The starting design is a 90-residue helical minibinder set against a sugar phosphate isomerase/epimerase from the TACK group. All structures and binding effects described here are computed, and none has been measured.

Target sequence: MGMKLAISGQQLGGFGKSLREILSVLKSFSVSWVELWTFNLVGGFRGKKCSGEDLRRTKKLLDKYNIGVACVTNGDAFVKEMAEQPDRYIASMKETVRVAKELNAPFVNCYVYYFALGHDADIKPFVKVMRPIVDYAEEMGVTVVLENEAHDASGTPEGMLKILKALNSEYFKTNFDATNYYHANVEPFPYAYEVLKDYIAYVHVKNGCRFIPEVHPDYAKGAPFAPPNNSYSIFYPPLPYGAVNIEGLITRLKDDGYDGFCTLEPHVHTLDKLMEYYKVEVAYLNQKGVM

Starting binder sequence: GGDHLIRFYGEEQGAKAIELVETLGEEVFNLIMSFLPSMHQKLIMIDFLMEVKNQMTPEEIEEFKNKVLNDARFLYDLMQRFEKYFMKHM

The predicted pose of the binder on its target:
Amino acid sequence: MGMKLAISGQQLGGFGKSLREILSVLKSFSVSWVELWTFNLVGGFRGKKCSGEDLRRTKKLLDKYNIGVACVTNGDAFVKEMAEQPDRYIASMKETVRVAKELNAPFVNCYVYYFALGHDADIKPFVKVMRPIVDYAEEMGVTVVLENEAHDASGTPEGMLKILKALNSEYFKTNFDATNYYHANVEPFPYAYEVLKDYIAYVHVKNGCRFIPEVHPDYAKGAPFAPPNNSYSIFYPPLPYGAVNIEGLITRLKDDGYDGFCTLEPHVHTLDKLMEYYKVEVAYLNQKGVM
Amino acid sequence: GGDHLIRFYGEEQGAKAIELVETLGEEVFNLIMSFLPSMHQKLIMIDFLMEVKNQMTPEEIEEFKNKVLNDARFLYDLMQRFEKYFMKHM
């Protein structure tokens, strides 16, 4: 079994699509794996418990479409009040782990963000809240993955590695997002990959380039390929057309024996453009043997 | 509806997002948000856009919407203004 292709429900959810509609879209592209944010499930459970009825209905839809859950994502680190109330955050993350177990999802994805803003931030507050979460995840047989983000302590591979080593658990690994390292002005591949390769358990795949108005005058119609620049703003073209060496990364993941998920998360402004991205990016990854 | 905006952005920021969509239009709002990779940036952008919107007349709002959709330099400059705002408020 090689690498598996998944699609995140985040973008479709942002366009107001229900779980049923999300799964129907995945089926139309022959994608068998979904990443669900806590708000993607029936009823949603952002900051609350997932009811037994909502969980039952979620399972029923997944079974109907024959789609597995690669990962459940908890975004509460992006909510300042949650980071300021560690007991609430811990409870929310444990609920996310419980739901992942119930859905047979091997991963829960999370973020540092408000716990340690800035590349040089003190990571102790984050490590403190993650300890009981990771202990619970181990009990449940679920691996917690930490996604890198440009603006927090995970924004460099060295910062991510420091966090991973502080938690020091087989149930705490990284979700490698190459374009988020690019956003932080770090070379994602080969540099960030080489630092982190022994800790990668999950991969988000998108491409990026610096926004250049003179090169992209028709930006409202999509995200065409653009050369890199030093702008803080980032534009997200389809996988073949960005500045990040995605082809090198995918080839190297395969050669290094990675057989986990590669999950698409296109950042586009219309539903029609999102469907165009899925068509291009699914085909691209399928040609690389990611299915 | 606006229920999906509440679900996606939360109660407080979702209510602001509903107001922004009503004022700026869904296409303009979604285009701006599509340049932001994280939920944190999206939540701060909502506050930024509320401030920008509240300083404009109805005629200025219609011009803003048209420029966001059709003027790449304007959008680039808007995003640069946001970066300064974001660094102050992150």

In the binder's first helix, H4 rests on target G16, and F8 on target Q10, G14 and F39. Helix 3 lies along target H269, Y219 and F211, while the next loop and helix 4 meet target F78, Y113, Y114 and H151. Helix 6 covers target F211, P213 and Y219, and its R73 forms a salt bridge with target E214. Each trial mutates the parent, the best binder so far, and is compared with it.

What does R7N/N30G do to the starting design? It is predicted to destabilize the complex. Binder R7 had a backbone hydrogen bond to target R46, and binder N30 lay against target H269. The mutant cannot be placed reliably, so its contacts are unknown. Both new residues are poor helix formers, which may contribute.

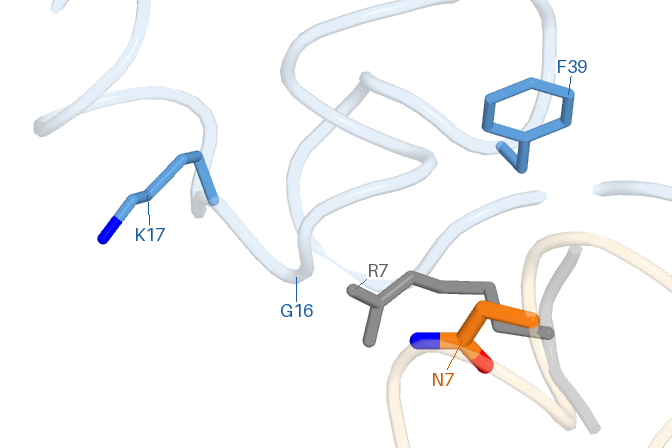
R7N near target G16, K17 and F39, with the old side chain gray, the new one orange and target residues blue. Each close-up shows one of several predicted models, with close polar atoms joined by dashes; some don't hold up in repeat predictions, and the text doesn't count them.

How does H4Y, in helix 1, fare? Predicted affinity rises, and this design becomes the parent. Histidine touched only target G16, whereas tyrosine spreads across G14, F15 and G16. Glycines leave the backbone exposed, and the larger ring probably covers that surface better. The gain comes despite lost hydrogen bonds from binder Q41 to target H151 and from binder E83 to target S233.

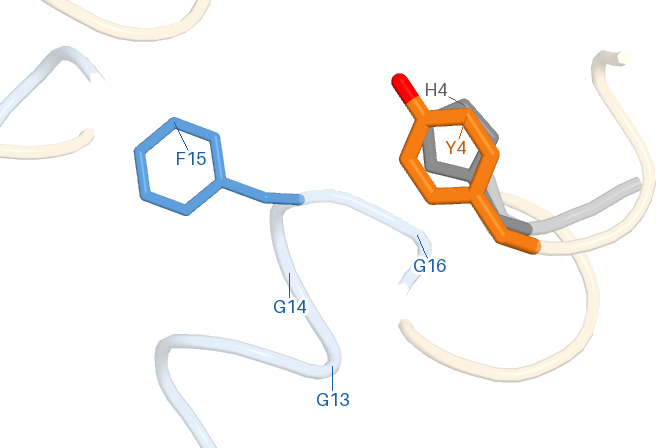
H4Y beside target G13, G14, F15 and G16.

What follows from M39P, at the start of helix 4? The predicted effect is strongly negative. Methionine leaned on target F78, and no dependable binding mode emerges with proline. Proline has less reach and restricts the backbone, so it may both remove packing and distort the entry to the helix.

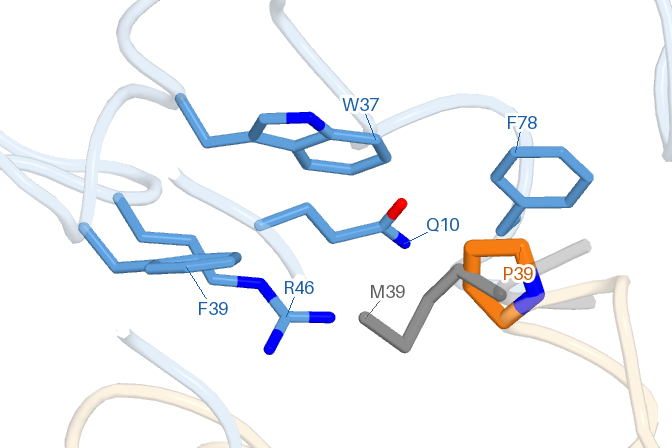
M39P among target Q10, W37, F39, R46 and F78.

What happens with F8R, in helix 1? It is expected to reduce affinity greatly. In the parent, the ring sits against target Q10, G13, G14 and F39, with a backbone hydrogen bond to target R46. The mutant's position is uncertain, but a flexible, charged side chain plausibly suits this patch of glycines and an aromatic ring poorly.

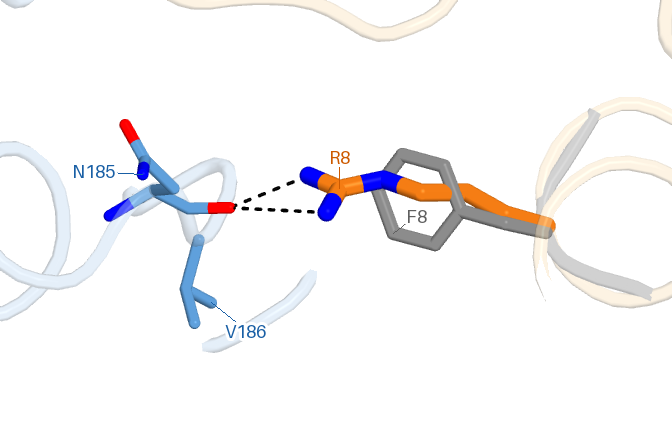
F8R with target N185 and V186, the old binder overlaid on the new pose.

How does helix 6 respond to A72Y/M87T? Predicted affinity falls sharply, and the binder has no well-defined placement. Binder A72 sat against target P213 and P217, while binder M87 had no lasting contact. Tyrosine may be too bulky for the alanine's niche, although the branched threonine could also weaken the helix.

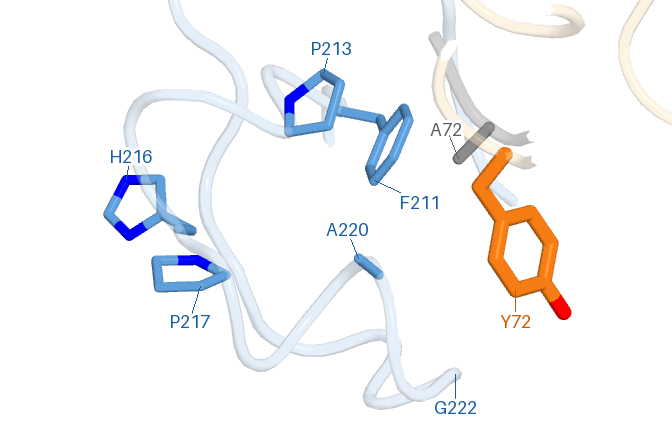
A72Y near target F211, P213, H216 and P217.

What is the effect of Y4E/L69M? The pair is predicted to destabilize the complex severely. Binder Y4 covered target G14 to G16, and L69, in binder helix 5, only grazed target A220. The new contacts are unresolved. Trading the ring for a carboxylate seems the likelier cause, though neither mutation is tested alone.

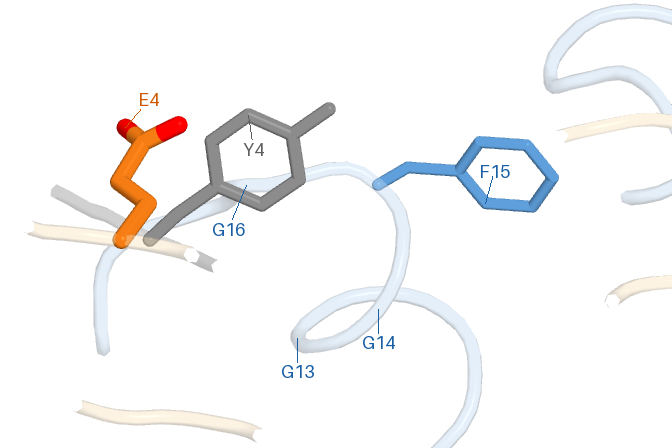
Y4E beside target G13, G14, F15 and G16.

Where does Y4H/E27T lead? The predicted effect is negative. Histidine does not hold the tyrosine's contacts with target G14 to G16, and threonine loses the faint touch that binder E27 had on target H269. The binder shifts: its E12 gains a salt bridge to target R88, but its F8 leaves target Q10 and its N30 and L31 leave target H269. This agrees with the earlier preference for tyrosine, although E27T may share the blame.

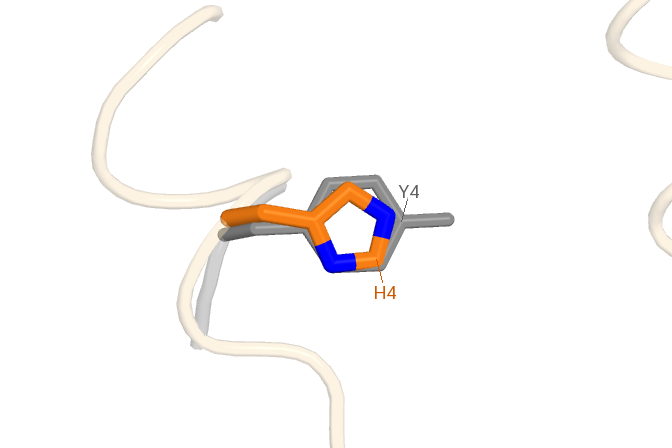
Y4H, the old binder overlaid on the new pose, with no target residue near enough to draw.

What about Y4M/L69M? Predicted affinity drops steeply, with no trustworthy arrangement of the two chains. Methionine is hydrophobic but lacks the flat face that tyrosine laid on target G14 to G16, which suggests that shape matters there. L69M, near target A220, also accompanied Y4E, so it could contribute to both losses.

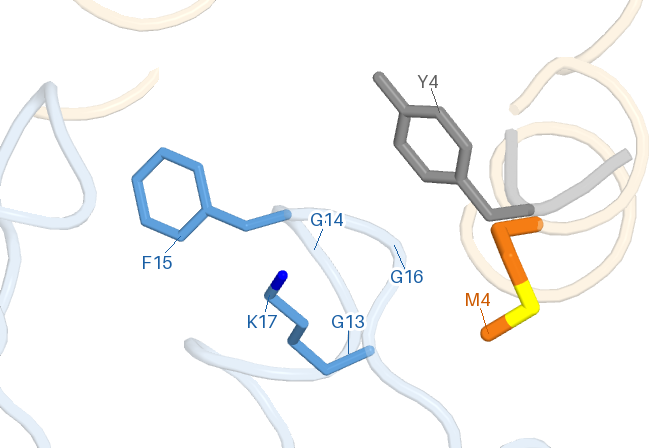
Y4M alongside target G13 to K17.

How do Y9E/L31F/K42Y/F86Y act together? They are expected to reduce affinity substantially. Binder L31 nestled against target Y219, A220 and H269, and binder F86 against target H151. Binder Y9 brushed target R46, and binder K42 had no stable partner. Phenylalanine might crowd the leucine's site, but without a reliable structure the cause stays open.

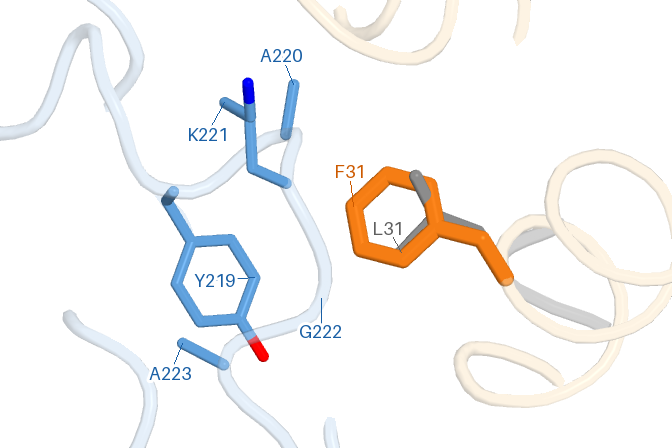
L31F near target Y219 to A223, the old binder overlaid on the new pose.

What comes of H40A/L75M, in helices 4 and 6? It is predicted to stabilize the complex greatly, and both mutations join Y4 in the parent. Alanine keeps the packing on target F78 and Y113 but gives up the histidine's contact and hydrogen bond with target Y114. Methionine retains the leucine's contact with target F211 and adds Y219. A smaller residue may relieve crowding or spare the cost of burying a polar ring, while flexible methionine may fit the aromatic pair better. Their shares cannot be separated here.

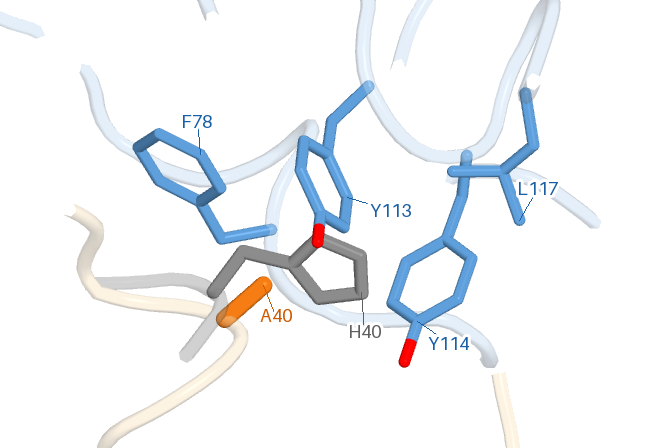
H40A facing target F78, Y113, Y114 and L117.

What does N30G do by itself? Predicted affinity falls. Asparagine rested on target H269, which glycine scarcely reaches. The lost packing, perhaps with a looser helix 3, is a reasonable explanation.

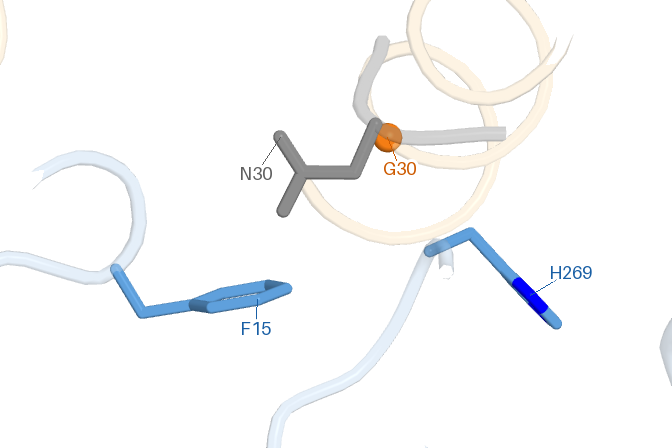
N30G with target F15 and H269.

How does A40K/M75L compare with the parent? The predicted effect is large and negative. Lysine keeps target F78, loses Y113 and forms a salt bridge with target E149, while leucine lets go of target F211 and Y219. A salt bridge need not repay the cost of taking a charge out of water, and that cost, the lost packing or both may be responsible.

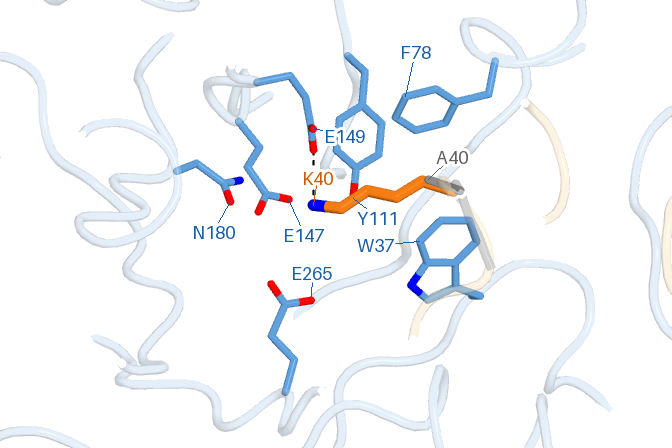
A40K among target W37, F78, E147 and E149, the old binder overlaid on the new pose.

What results from Q41E/L43F/E60Q/H89N? The set is expected to enhance affinity, and all four mutations enter the parent. Binder Q41 only skimmed target Y113 and H151, whereas glutamate, a good acceptor, hydrogen bonds to H151. Phenylalanine extends the leucine's packing on target F78 to V79. Binder position 60 has no regular contact either way, and the new N89 just reaches target K80. The two helix 4 mutations are the likelier contributors, but neither is isolated.

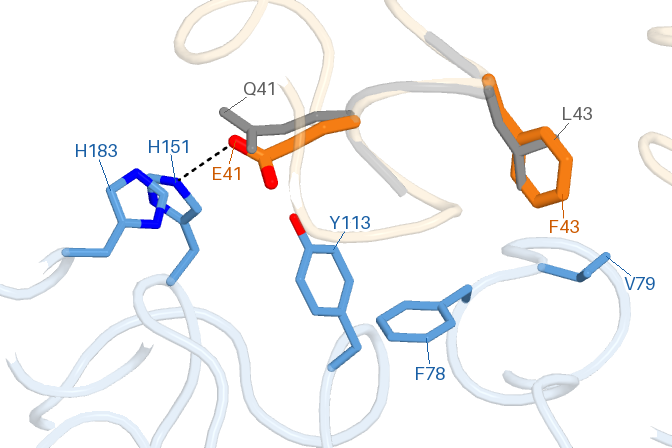
Q41E and L43F with target F78, V79, Y113, H151 and H183.

Which way does E27N/L36S/N70V/M90Y move the design? It is predicted to destabilize the complex markedly. Binder M90 lay on target L117, while binder E27, L36 and N70 lightly touched target H269, H267 and Y219, respectively. The mutant's placement is too uncertain to read, and the old contacts do not single out a cause.

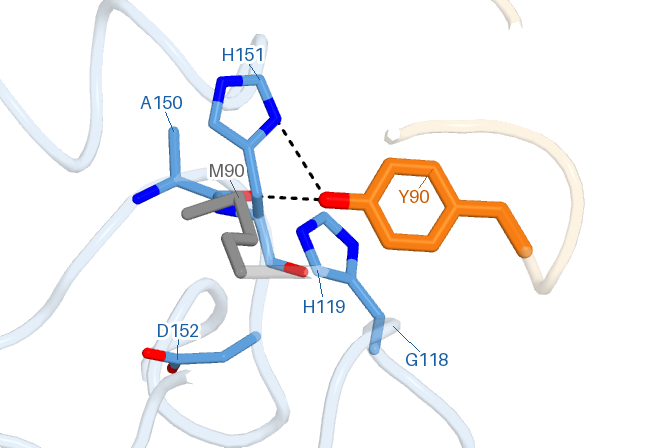
M90Y near target G118, H119 and H151, the old binder overlaid on the new pose.

What happens under E41V/D71Y/A72S/R73H? Predicted affinity falls a long way. Valine cannot make the glutamate's hydrogen bond to target H151, and binder position 71 loses its backbone hydrogen bond to target Y219. Serine leaves the alanine's site on target F211, P213 and Y219, and histidine drops the salt bridge to target E214. The binder also moves, shedding helix 3 contacts with target H269, A220 and F211. Any of these losses could matter.

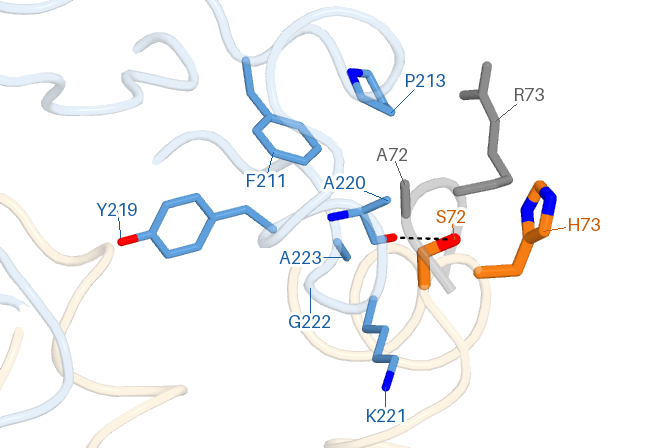
A72S and R73H near target F211, P213, Y219 and A220.

How does F8M/A40F/M75L/M90L turn out? It is expected to reduce affinity considerably. Binder M8 keeps target G14, F39 and the backbone bond to R46, but loses Q10 and G13. Binder F40 adds target Y114, while the neighboring binder S38 comes off target F78. Both leucines keep their predecessors' partners. Thinner packing at position 8 and crowding at position 40 are plausible causes.

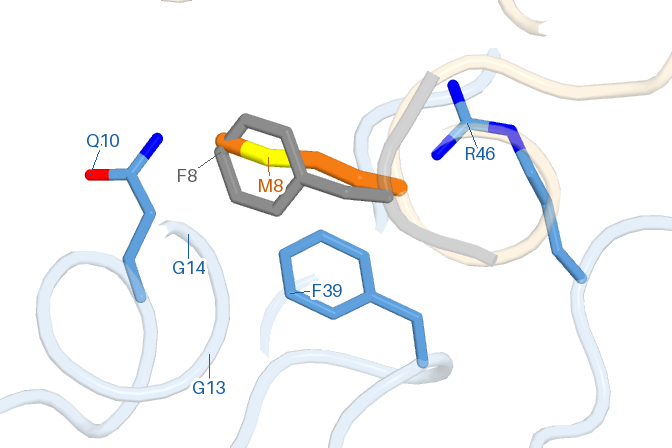
F8M among target Q10, G13, G14, F39 and R46.

What does A40F do alone? The predicted effect is negative, though less so than in combination. The ring adds target Y114 and L117 to the alanine's F78 and Y113, and binder L36 gains a backbone hydrogen bond to target H267. However, binder S38 loses target F78, binder M90 loses target L117, and binder E12 approaches the like-charged target E81. Bulk here appears to displace other contacts, consistent with the histidine and lysine designs also trailing their alanine counterparts.

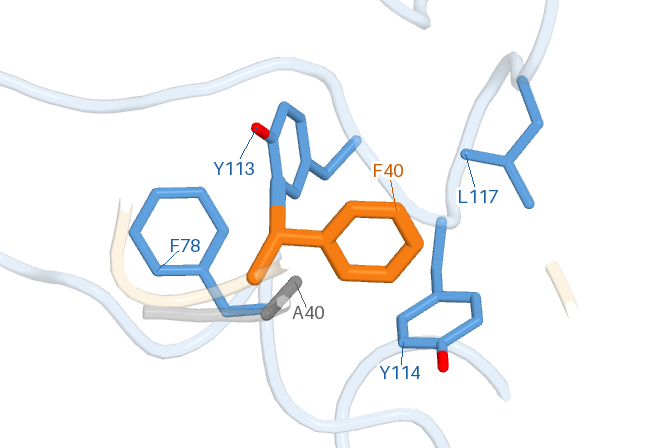
A40F facing target F78, Y113, Y114 and L117.

The best design overall carries H4Y/H40A/Q41E/L43F/E60Q/L75M/H89N. Its interface is modelled with confidence, and its predicted affinity is far above that of the start.

Final binder sequence: GGDYLIRFYGEEQGAKAIELVETLGEEVFNLIMSFLPSMAEKFIMIDFLMEVKNQMTPEQIEEFKNKVLNDARFMYDLMQRFEKYFMKNM

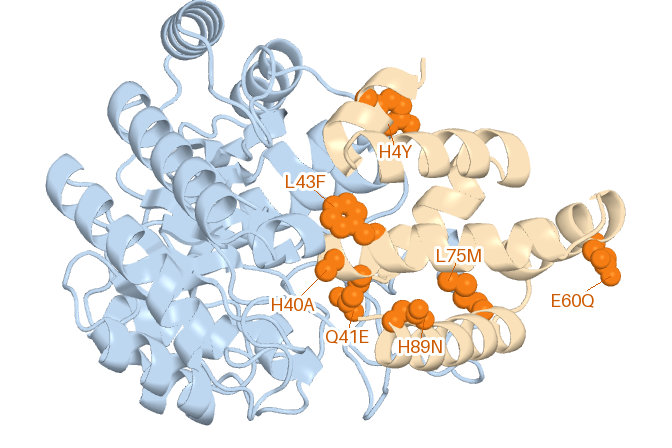
The final complex, with the target pale blue, the binder pale orange and the side chains that differ from the start as orange spheres.

Against this target, the predictions favor aromatic rings at binder positions 4 and 8, with tyrosine over target G14 to G16 and phenylalanine against target Q10, G13, G14 and F39. Around target F78, they favor methionine at binder position 39 and a small alanine at 40. Binder N30 is preferred to glycine beside target H269, where binder L31 and S34 also rest.

With evidence only from combined mutations, the predictions also favor binder E41 as an acceptor for target H151, binder F43 on target F78 and V79, a compact A72 and flexible M75 against target F211 and Y219, and binder R73 opposite target E214. They disfavor replacing the helix 1 rings with charged or flexible chains, putting proline at 39, and adding bulk or charge at 40, even when that creates new contacts.